Mutating a minibinder against thioredoxin

The target is a thioredoxin from Oscillospiraceae: MPARVSADNFESEVLESQIPVLVDFYSDSCVPCKKIAPVLSKLETEYAEKVKIVKINTNFDTEITEKYGIEATPTLVLLNKGDEVSRLKGAVSRDDIVSLIDNIKEQI

The starting binder is a helical protein of 81 residues: GEEEEELDELFNQYVQLFEELVEEGDYEVYLAFRENFEEYLLDLEERIRERRNNERERRRLIVERLAYRYMRERLEEILEQ

Predicted starting complex, target first:
């Protein structure tokens, strides 16, 4: 399961990461977020050396949520060395997430 | 009441969503859910504690926990077949 990140460790876990980071912005009331959770757990294992996957609860980390302009959950933001490369928002499918991760190889 | 109906609908939404994951036949997603299930429950218990001062949101998270436990039993039945 992707680790939950907050303001306390966002810089070290996300911005300072030496590999790309996929950030799952979720909320407690988001039912579609629950559908992608096991998909992200599987992809975290499958891509362990190529992408780091973390999650951020938008109900509690409002400053980070605002910084990235998160308007809906789930929103998946792909960062490379602290710079946003792309994002997916709304009711994303497993295929959409896999495509996002696979495109990391071409964007790096 | 109205809240009880909302909570029943929420439970059914979770059950349907988990049933869709099973019906897609993705054995690797099933294994990921089973292997990480205790972590999901521990995370959910923490979220319930964070909401102790918001009874409505806390009850919604308790319904999610119930749905997770239901799904755990269902996945174990599938494994036995």
């Amino acid at each position: 399961m992707p680790a939950r990140v907050s303001a306390d460790n966002f810089e070290s876990e996300v911005l300072e990461s030496q590999i790309p980071v996929l950030v799952d912005f979720y909320s407690d009331s988001c039912v579609p977020c629950k559908k992608i959770a096991p998909v992200l757990s599987k992809l975290e294992t499958e891509y362990a050396e190529k992408v780091k996957i973390v999650k951020i609860n938008t109900n509690f980390d409002t400053e980070i949520t605002e910084k990235y302009g998160i308007e809906a959950t789930p929103t998946l933001v792909l960062l490379n060395k602290g710079d946003e490369v792309s994002r997916l928002k709304g009711a994303v499918s497993r295929d959409d997430i896999v495509s996002l991760i696979d495109n990391i190889k071409e964007q790096i | 009441g109205e809240e009880e109906e909302e909570l029943d609908e929420l439970f059914n939404q979770y059950v349907q969503l988990f049933e869709e994951l099973v019906e897609e036949g993705d054995y690797e997603v099933y294994l990921a859910f089973r292997e990480n299930f205790e972590e999901y429950l521990l995370d959910l218990e923490e979220r319930i504690r964070e909401r102790r001062n918001n009874e409505r949101e806390r009850r919604r998270l308790i319904v999610e926990r119930l749905a997770y436990r239901y799904m755990r039993e269902r996945l174990e039945e599938i494994l036995e077949q």

The site includes a target helix bearing V31, K34, K35, A37, P38 and S41, strand residues Y26, K55 and N57, and loops carrying M1, R4, D28, S29, N59 and F60. All structures and binding changes here are computational predictions, not observations. Each mutant is compared with its parent, the best design up to that point.

We begin with Q13V, R47I, E50D and L61H. On the target, Q13 grazes V31, R47 forms a salt bridge with D28, E50 pairs with R4 and rests on F60, and L61 lies against D28. With these mutations, binding is likely to be poorer. The mutant cannot be placed reliably, so disturbed charge pairs are only a possible cause.

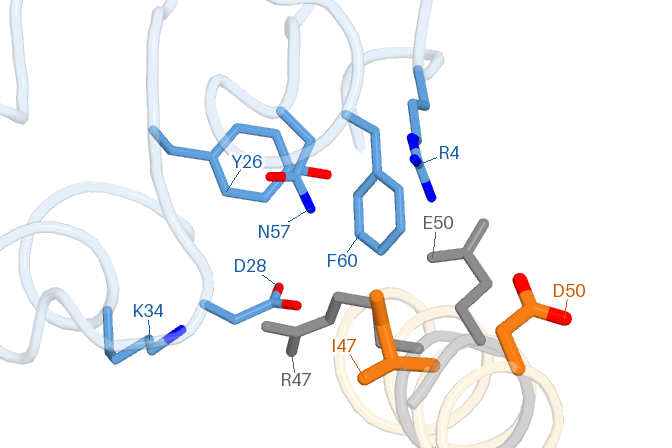
R47I and E50D overlaid on the parent's pose near target R4, D28 and F60, with old side chains gray, new ones orange and target residues blue. In every panel, a dashed line is a polar contact in that particular model; the discussion ignores those that don't recur across predictions.

E39N with R47L alters a glutamate hydrogen-bonded to the backbone of target M1 and the arginine paired with target D28. The pair is predicted to make the binder less sticky. No dependable pose emerges, though leucine clearly cannot supply arginine's charge.

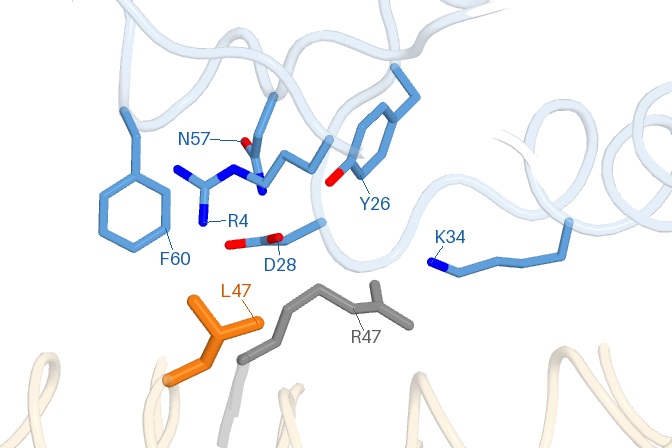
R47L near target D28, K34 and F60.

Next are E24S and D43S. E24 only brushes target K35, while D43 touches target M1 and pairs with K55. This mutant is expected to bind worse. Its placement is uncertain, but serine cannot form the salt bridge, which may matter.

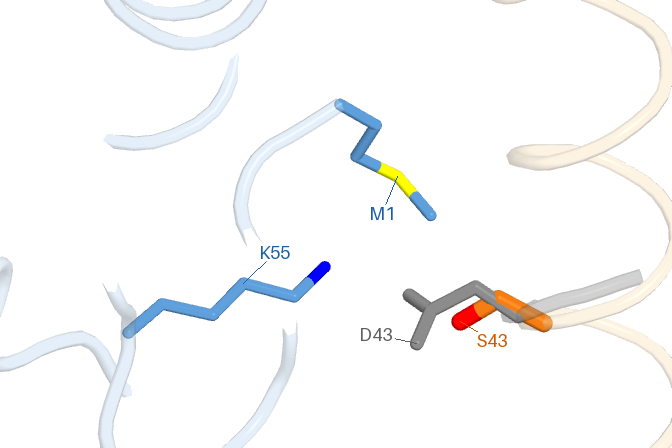
D43S overlaid on the parent's pose beside target M1 and K55.

N36I and R47V replace an asparagine in faint contact with target M1 and S41 and, again, the partner of target D28. Predicted binding trails the parent's, with no trustworthy pose. Hydrophobic replacements for R47 keep appearing in weaker mutants, but never alone, so the blame is unsettled.

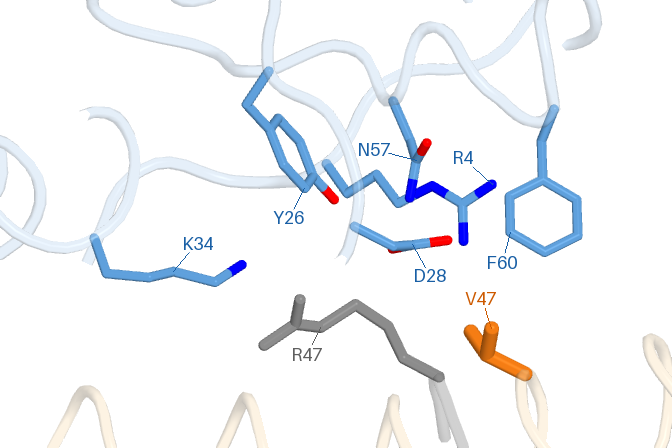
R47V near target D28, K34 and F60.

Now come Y40D and E64N. Y40 touches target M1 and hydrogen-bonds to S41, and E64 pairs with target K34. The mutant is modelled to bind far more tightly and becomes the parent. The binder shifts: D40 meets target D28 and takes over the salt bridge to K34, which N64 hardly reaches. Binder F33 and F37 also settle against that lysine. A nearby charge for its tip and aromatic rings for its hydrocarbon stem may explain the gain, though neither mutation is tested alone.

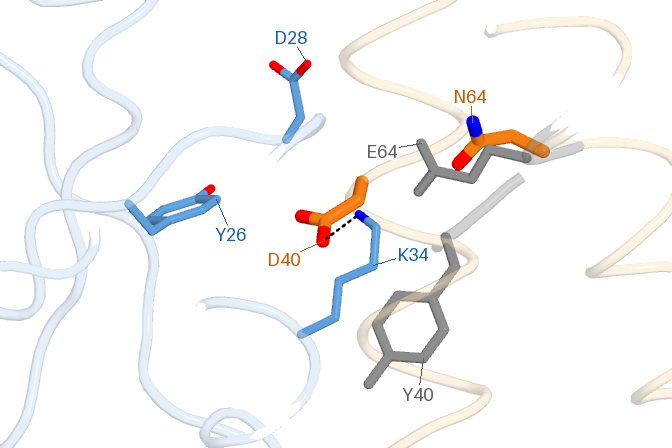
Y40D and E64N near target Y26, D28 and K34, with the old binder overlaid on the new pose.

Consider L17W, F33L, E39H and D40E. On the target, L17 touches K35, F33 covers K34 and P38, E39 contacts M1 and pairs with K55, and D40 pairs with K34. Together they sharply worsen predicted binding. Without a credible pose, we cannot tell whether added bulk, lost charge or altered reach is responsible.

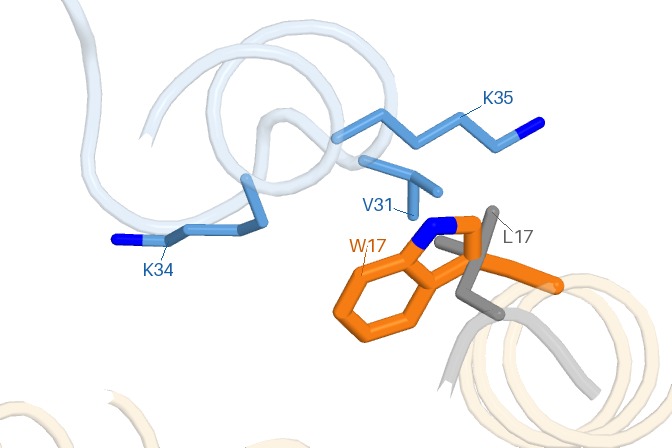
L17W beside target V31, K34 and K35.

E24D and E39D shorten two acids. E24 has no lasting target contact, while E39 touches target M1 and pairs with K55. If both are made, binding is likely to be comparable, and the parent stays. D39 keeps those partners and adds a salt bridge and backbone hydrogen bond with target R4. Losses elsewhere, including binder D26's bridge to target K42, may offset this.

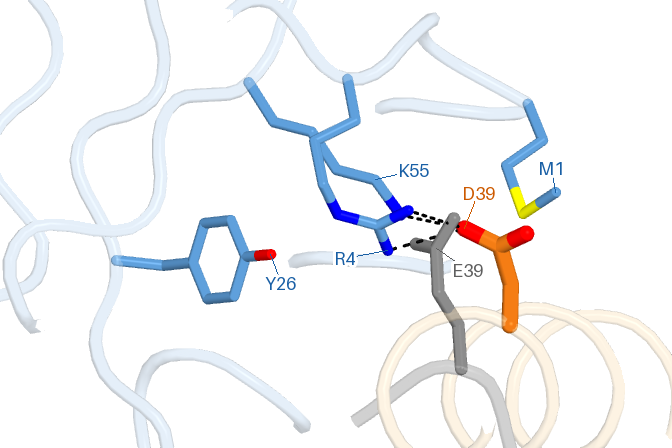
E39D among target M1, R4, Y26 and K55.

The next mutant has N36Q and D43H. N36 rests on target A37. D43 pairs with target R4, hydrogen-bonds to N57 and touches F60, but sits near the like-charged D28. The mutations render the binder far less sticky in the prediction. The pose is unresolved, but leaving R4 without this acidic partner is a plausible cost.

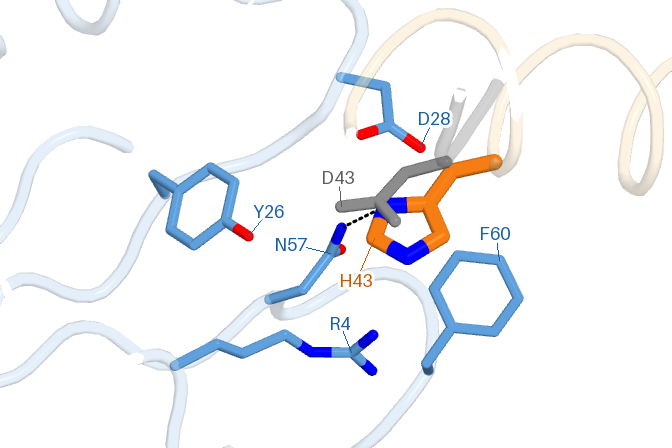
D43H near target R4, D28, N57 and F60.

Y14E and L17A change the first helix, where Y14 lies over target V31 and K34, and L17 against target K35. This mutant is predicted to bind much worse. It has no reliable placement, but trading a ring for an acid and a leucine for alanine probably removes useful hydrophobic cover.

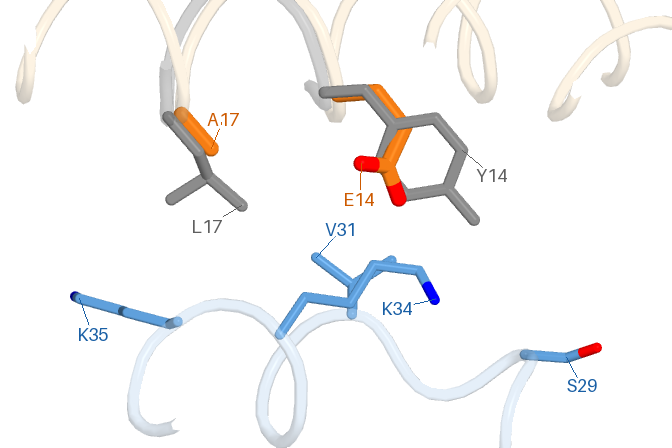
Y14E and L17A overlaid on the parent's pose near target V31, K34 and K35.

N36Q and D43H return, now with R34L and E39D. Binder R34 makes no consistent target contact. As before, N36 touches target A37, E39 pairs with target K55, and D43 with target R4. Computed binding surpasses the parent's, and all four are carried forward. Q36 reaches target M1 and hydrogen-bonds to the A37 backbone, H43 lies against target R4 and N57, and D39 bridges R4 and K55.

Since N36Q and D43H fare badly on their own as a pair, context matters. D39 may take over R4, freeing position 43 to shed a charge that sits awkwardly near target D28. L34 stays off the interface, but an indirect contribution remains possible.

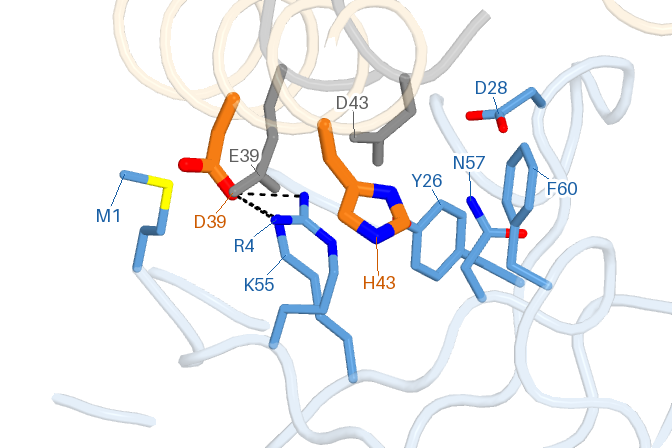
D43H and E39D near target R4, D28, K55 and N57.

Next come Q36E, D40F, R47I and R60Y. Q36 bonds to the backbone of target A37, and D40 now pairs with target R4, K34 and K55 and hydrogen-bonds to Y26. R47 touches target F60, while R60 skims target D28, S29 and N59. The mutant is modelled to bind less tightly. E36 gains a bridge to target K55, I47 keeps F60 and Y60 touches S29. F40 contacts target Y26, K34 and A37 but cannot balance the surrounding positive charges, a likely cost.

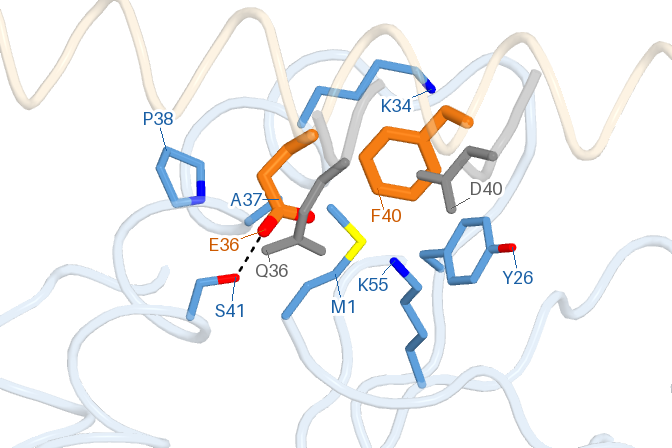
Q36E and D40F near target Y26, K34, A37 and K55.

Take V29L and L44I, where V29 rests on target P38 and L44 on target D28 and F60. They leave predicted binding about the same and are not kept. L29 extends to target K42 while I44 loses F60, so these modest hydrophobic swaps may cancel out.

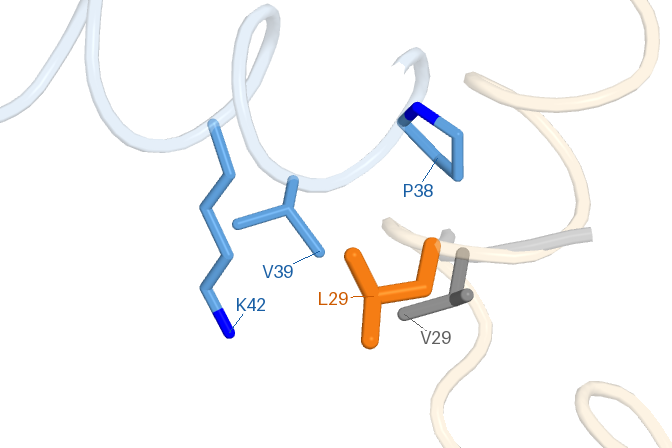
V29L beside target P38, V39 and K42.

Y14F and R47H follow. Y14 covers target V31 and K34 and hydrogen-bonds to the D28 backbone, and R47 leans on target F60. With both mutations, binding is likely to be comparable, so the parent stands. F14 and H47 keep the packing contacts, suggesting that the tyrosine's hydrogen bond is dispensable.

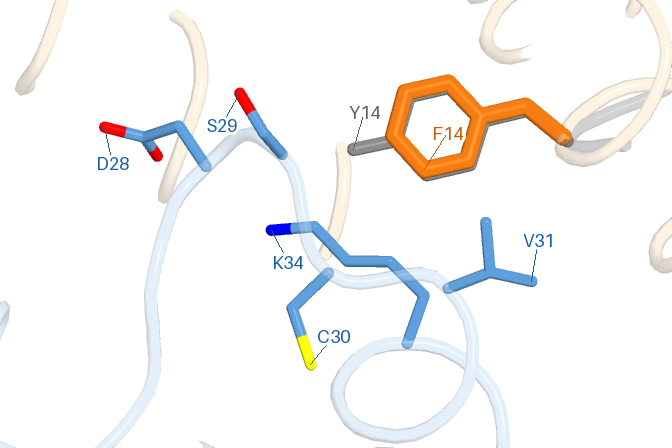
Y14F near target D28, S29, V31 and K34.

R51E and R52P sit in the loop after the binder's second helix. R51 touches target F60, and R52 has no regular partner. The pair is predicted to make the binder stickier, and this mutant becomes the parent. Neither new residue holds a target contact, although binder E57 now touches target N59 and approaches the like-charged D28. The contacts do not explain the gain; proline might stiffen the loop.

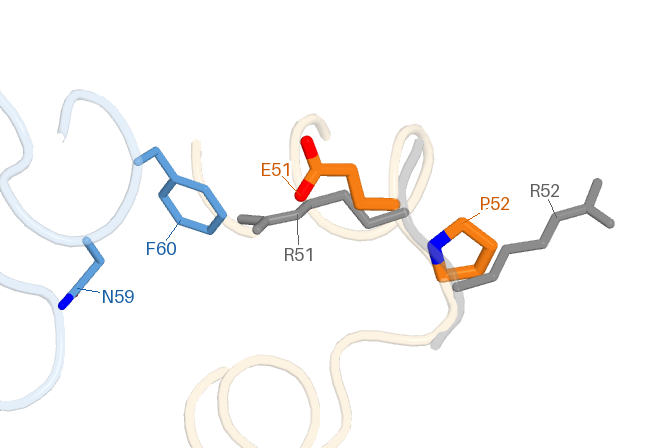
R51E and R52P near target N59 and F60.

Now we have Q36E with H43Q. Q36 touches target M1 and bonds to the A37 backbone, while H43 lies against target R4 and N57. The mutant is expected to bind far worse. Yet E36 bonds to target S41 and pairs with K55, and Q43 hydrogen-bonds to target R4, Y26 and N57. Meanwhile the A37 backbone bond disappears, and binder D40 loses Y26 and K55. The extra acid may compete with D40, making the new bonds a poor trade.

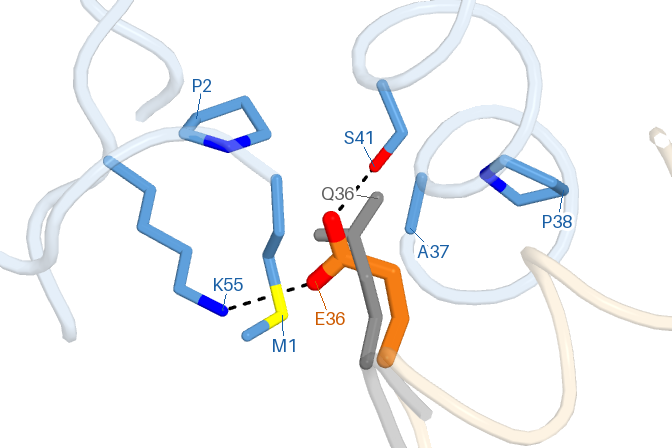
Q36E near target M1, A37, S41 and K55.

F37L and D39F change the ring against target K34 and the acid bridging target R4 and K55. Predicted binding falls far behind the parent's, and the binder finds no convincing position. Phenylalanine cannot replace D39's salt bridges, and leucine may cover the lysine less well.

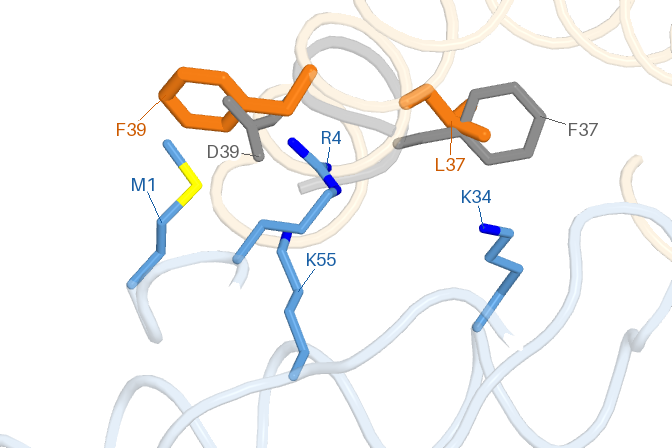
D39F and F37L overlaid on the parent's pose near target R4, K34 and K55.

F33L and D39E alter the ring over target K34 and P38 and that same bridging acid. This mutant is modelled to bind much less tightly. L33 keeps both neighbors, but E39 retains only target K55, losing M1 and R4. Glutamate serves in earlier parents, where D43 also pairs with R4, so aspartate's shorter reach may matter more once H43 is present. The smaller L33 could also contribute.

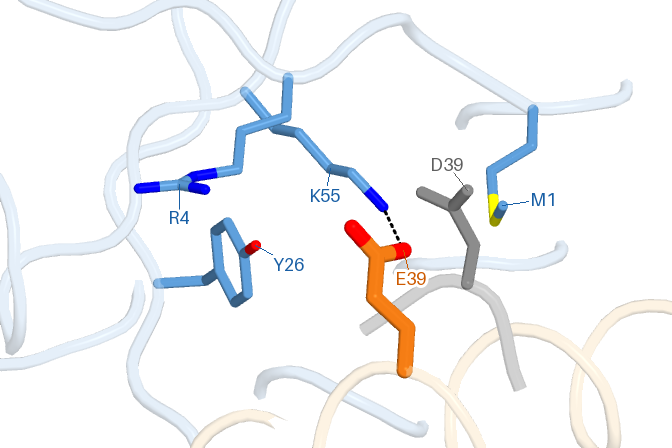
D39E among target M1, R4, Y26 and K55.

Consider Y14F again, this time with L44K. Y14 touches target V31, K34 and the D28 backbone, and L44 lies against target D28 and F60. The pair improves predicted binding and is carried forward. F14 keeps V31 and K34 and adds target S29. K44 preserves leucine's contacts and forms a salt bridge with D28, while binder R47 gains a bridge to target D61. Y14F appears earlier in a neutral mutant, so the lysine is the likelier contributor, offering both a greasy stem and a complementary charge.

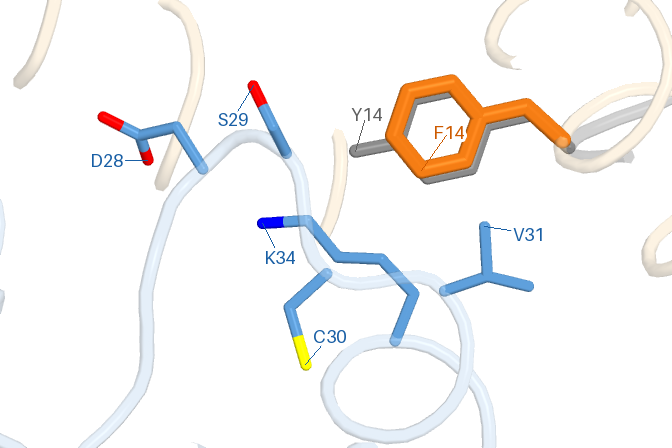
Y14F near target D28, S29, V31 and K34.

F37V and K44I replace the ring against target K34 and the lysine spanning target D28 and F60. With these mutations, binding is likely to be far poorer. V37 loses touch with the target, I44 keeps only F60, and the binder shifts, with its first helix giving up contacts at target S29 and V31. Isoleucine at 44 is tolerated earlier in place of leucine, so the lost charge, the lost ring or both probably account for the drop.

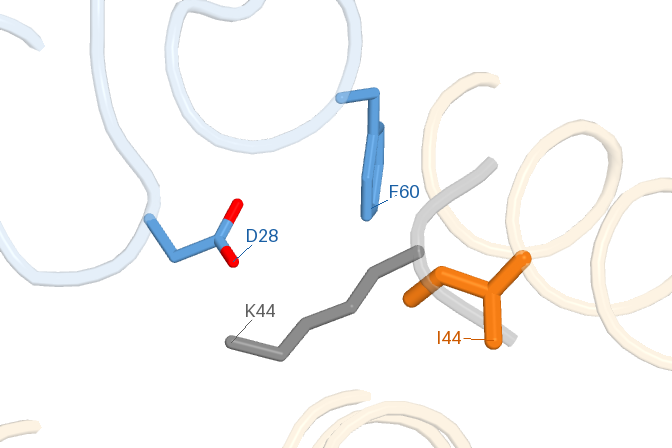
K44I beside target D28 and F60.

The best design overall carries Y14F, R34L, N36Q, E39D, Y40D, D43H, L44K, R51E, R52P and E64N. It has a confidently modelled interface and is predicted to bind far better than the start: GEEEEELDELFNQFVQLFEELVEEGDYEVYLAFLEQFEDDLLHKEERIREEPNNERERRRLIVNRLAYRYMRERLEEILEQ

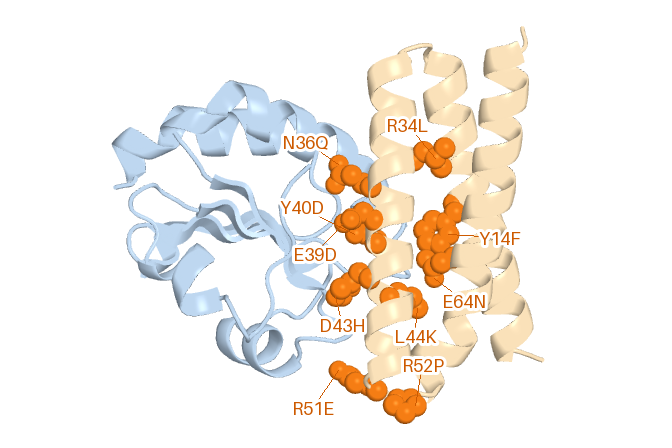
The final complex, with the target pale blue, the binder pale orange and side chains that differ from the start shown as orange spheres.

For this target, the predictions favor a second helix with short acids at binder positions 39 and 40, facing target R4, K34 and K55. They favor glutamine at 36 for the backbone of target A37, histidine at 43 when D39 accompanies it, and lysine at 44 to pair with target D28 while touching F60. Around this polar center, aromatic rings at binder positions 14, 33 and 37 and leucine at 17 cover target V31, K34, K35 and P38.

The predictions argue against shrinking those hydrophobic residues, lengthening or neutralizing the two aspartates, or adding another acid at 36. Because every mutant combines mutations, these preferences are best read as a set, with each side chain's value depending on its neighbors.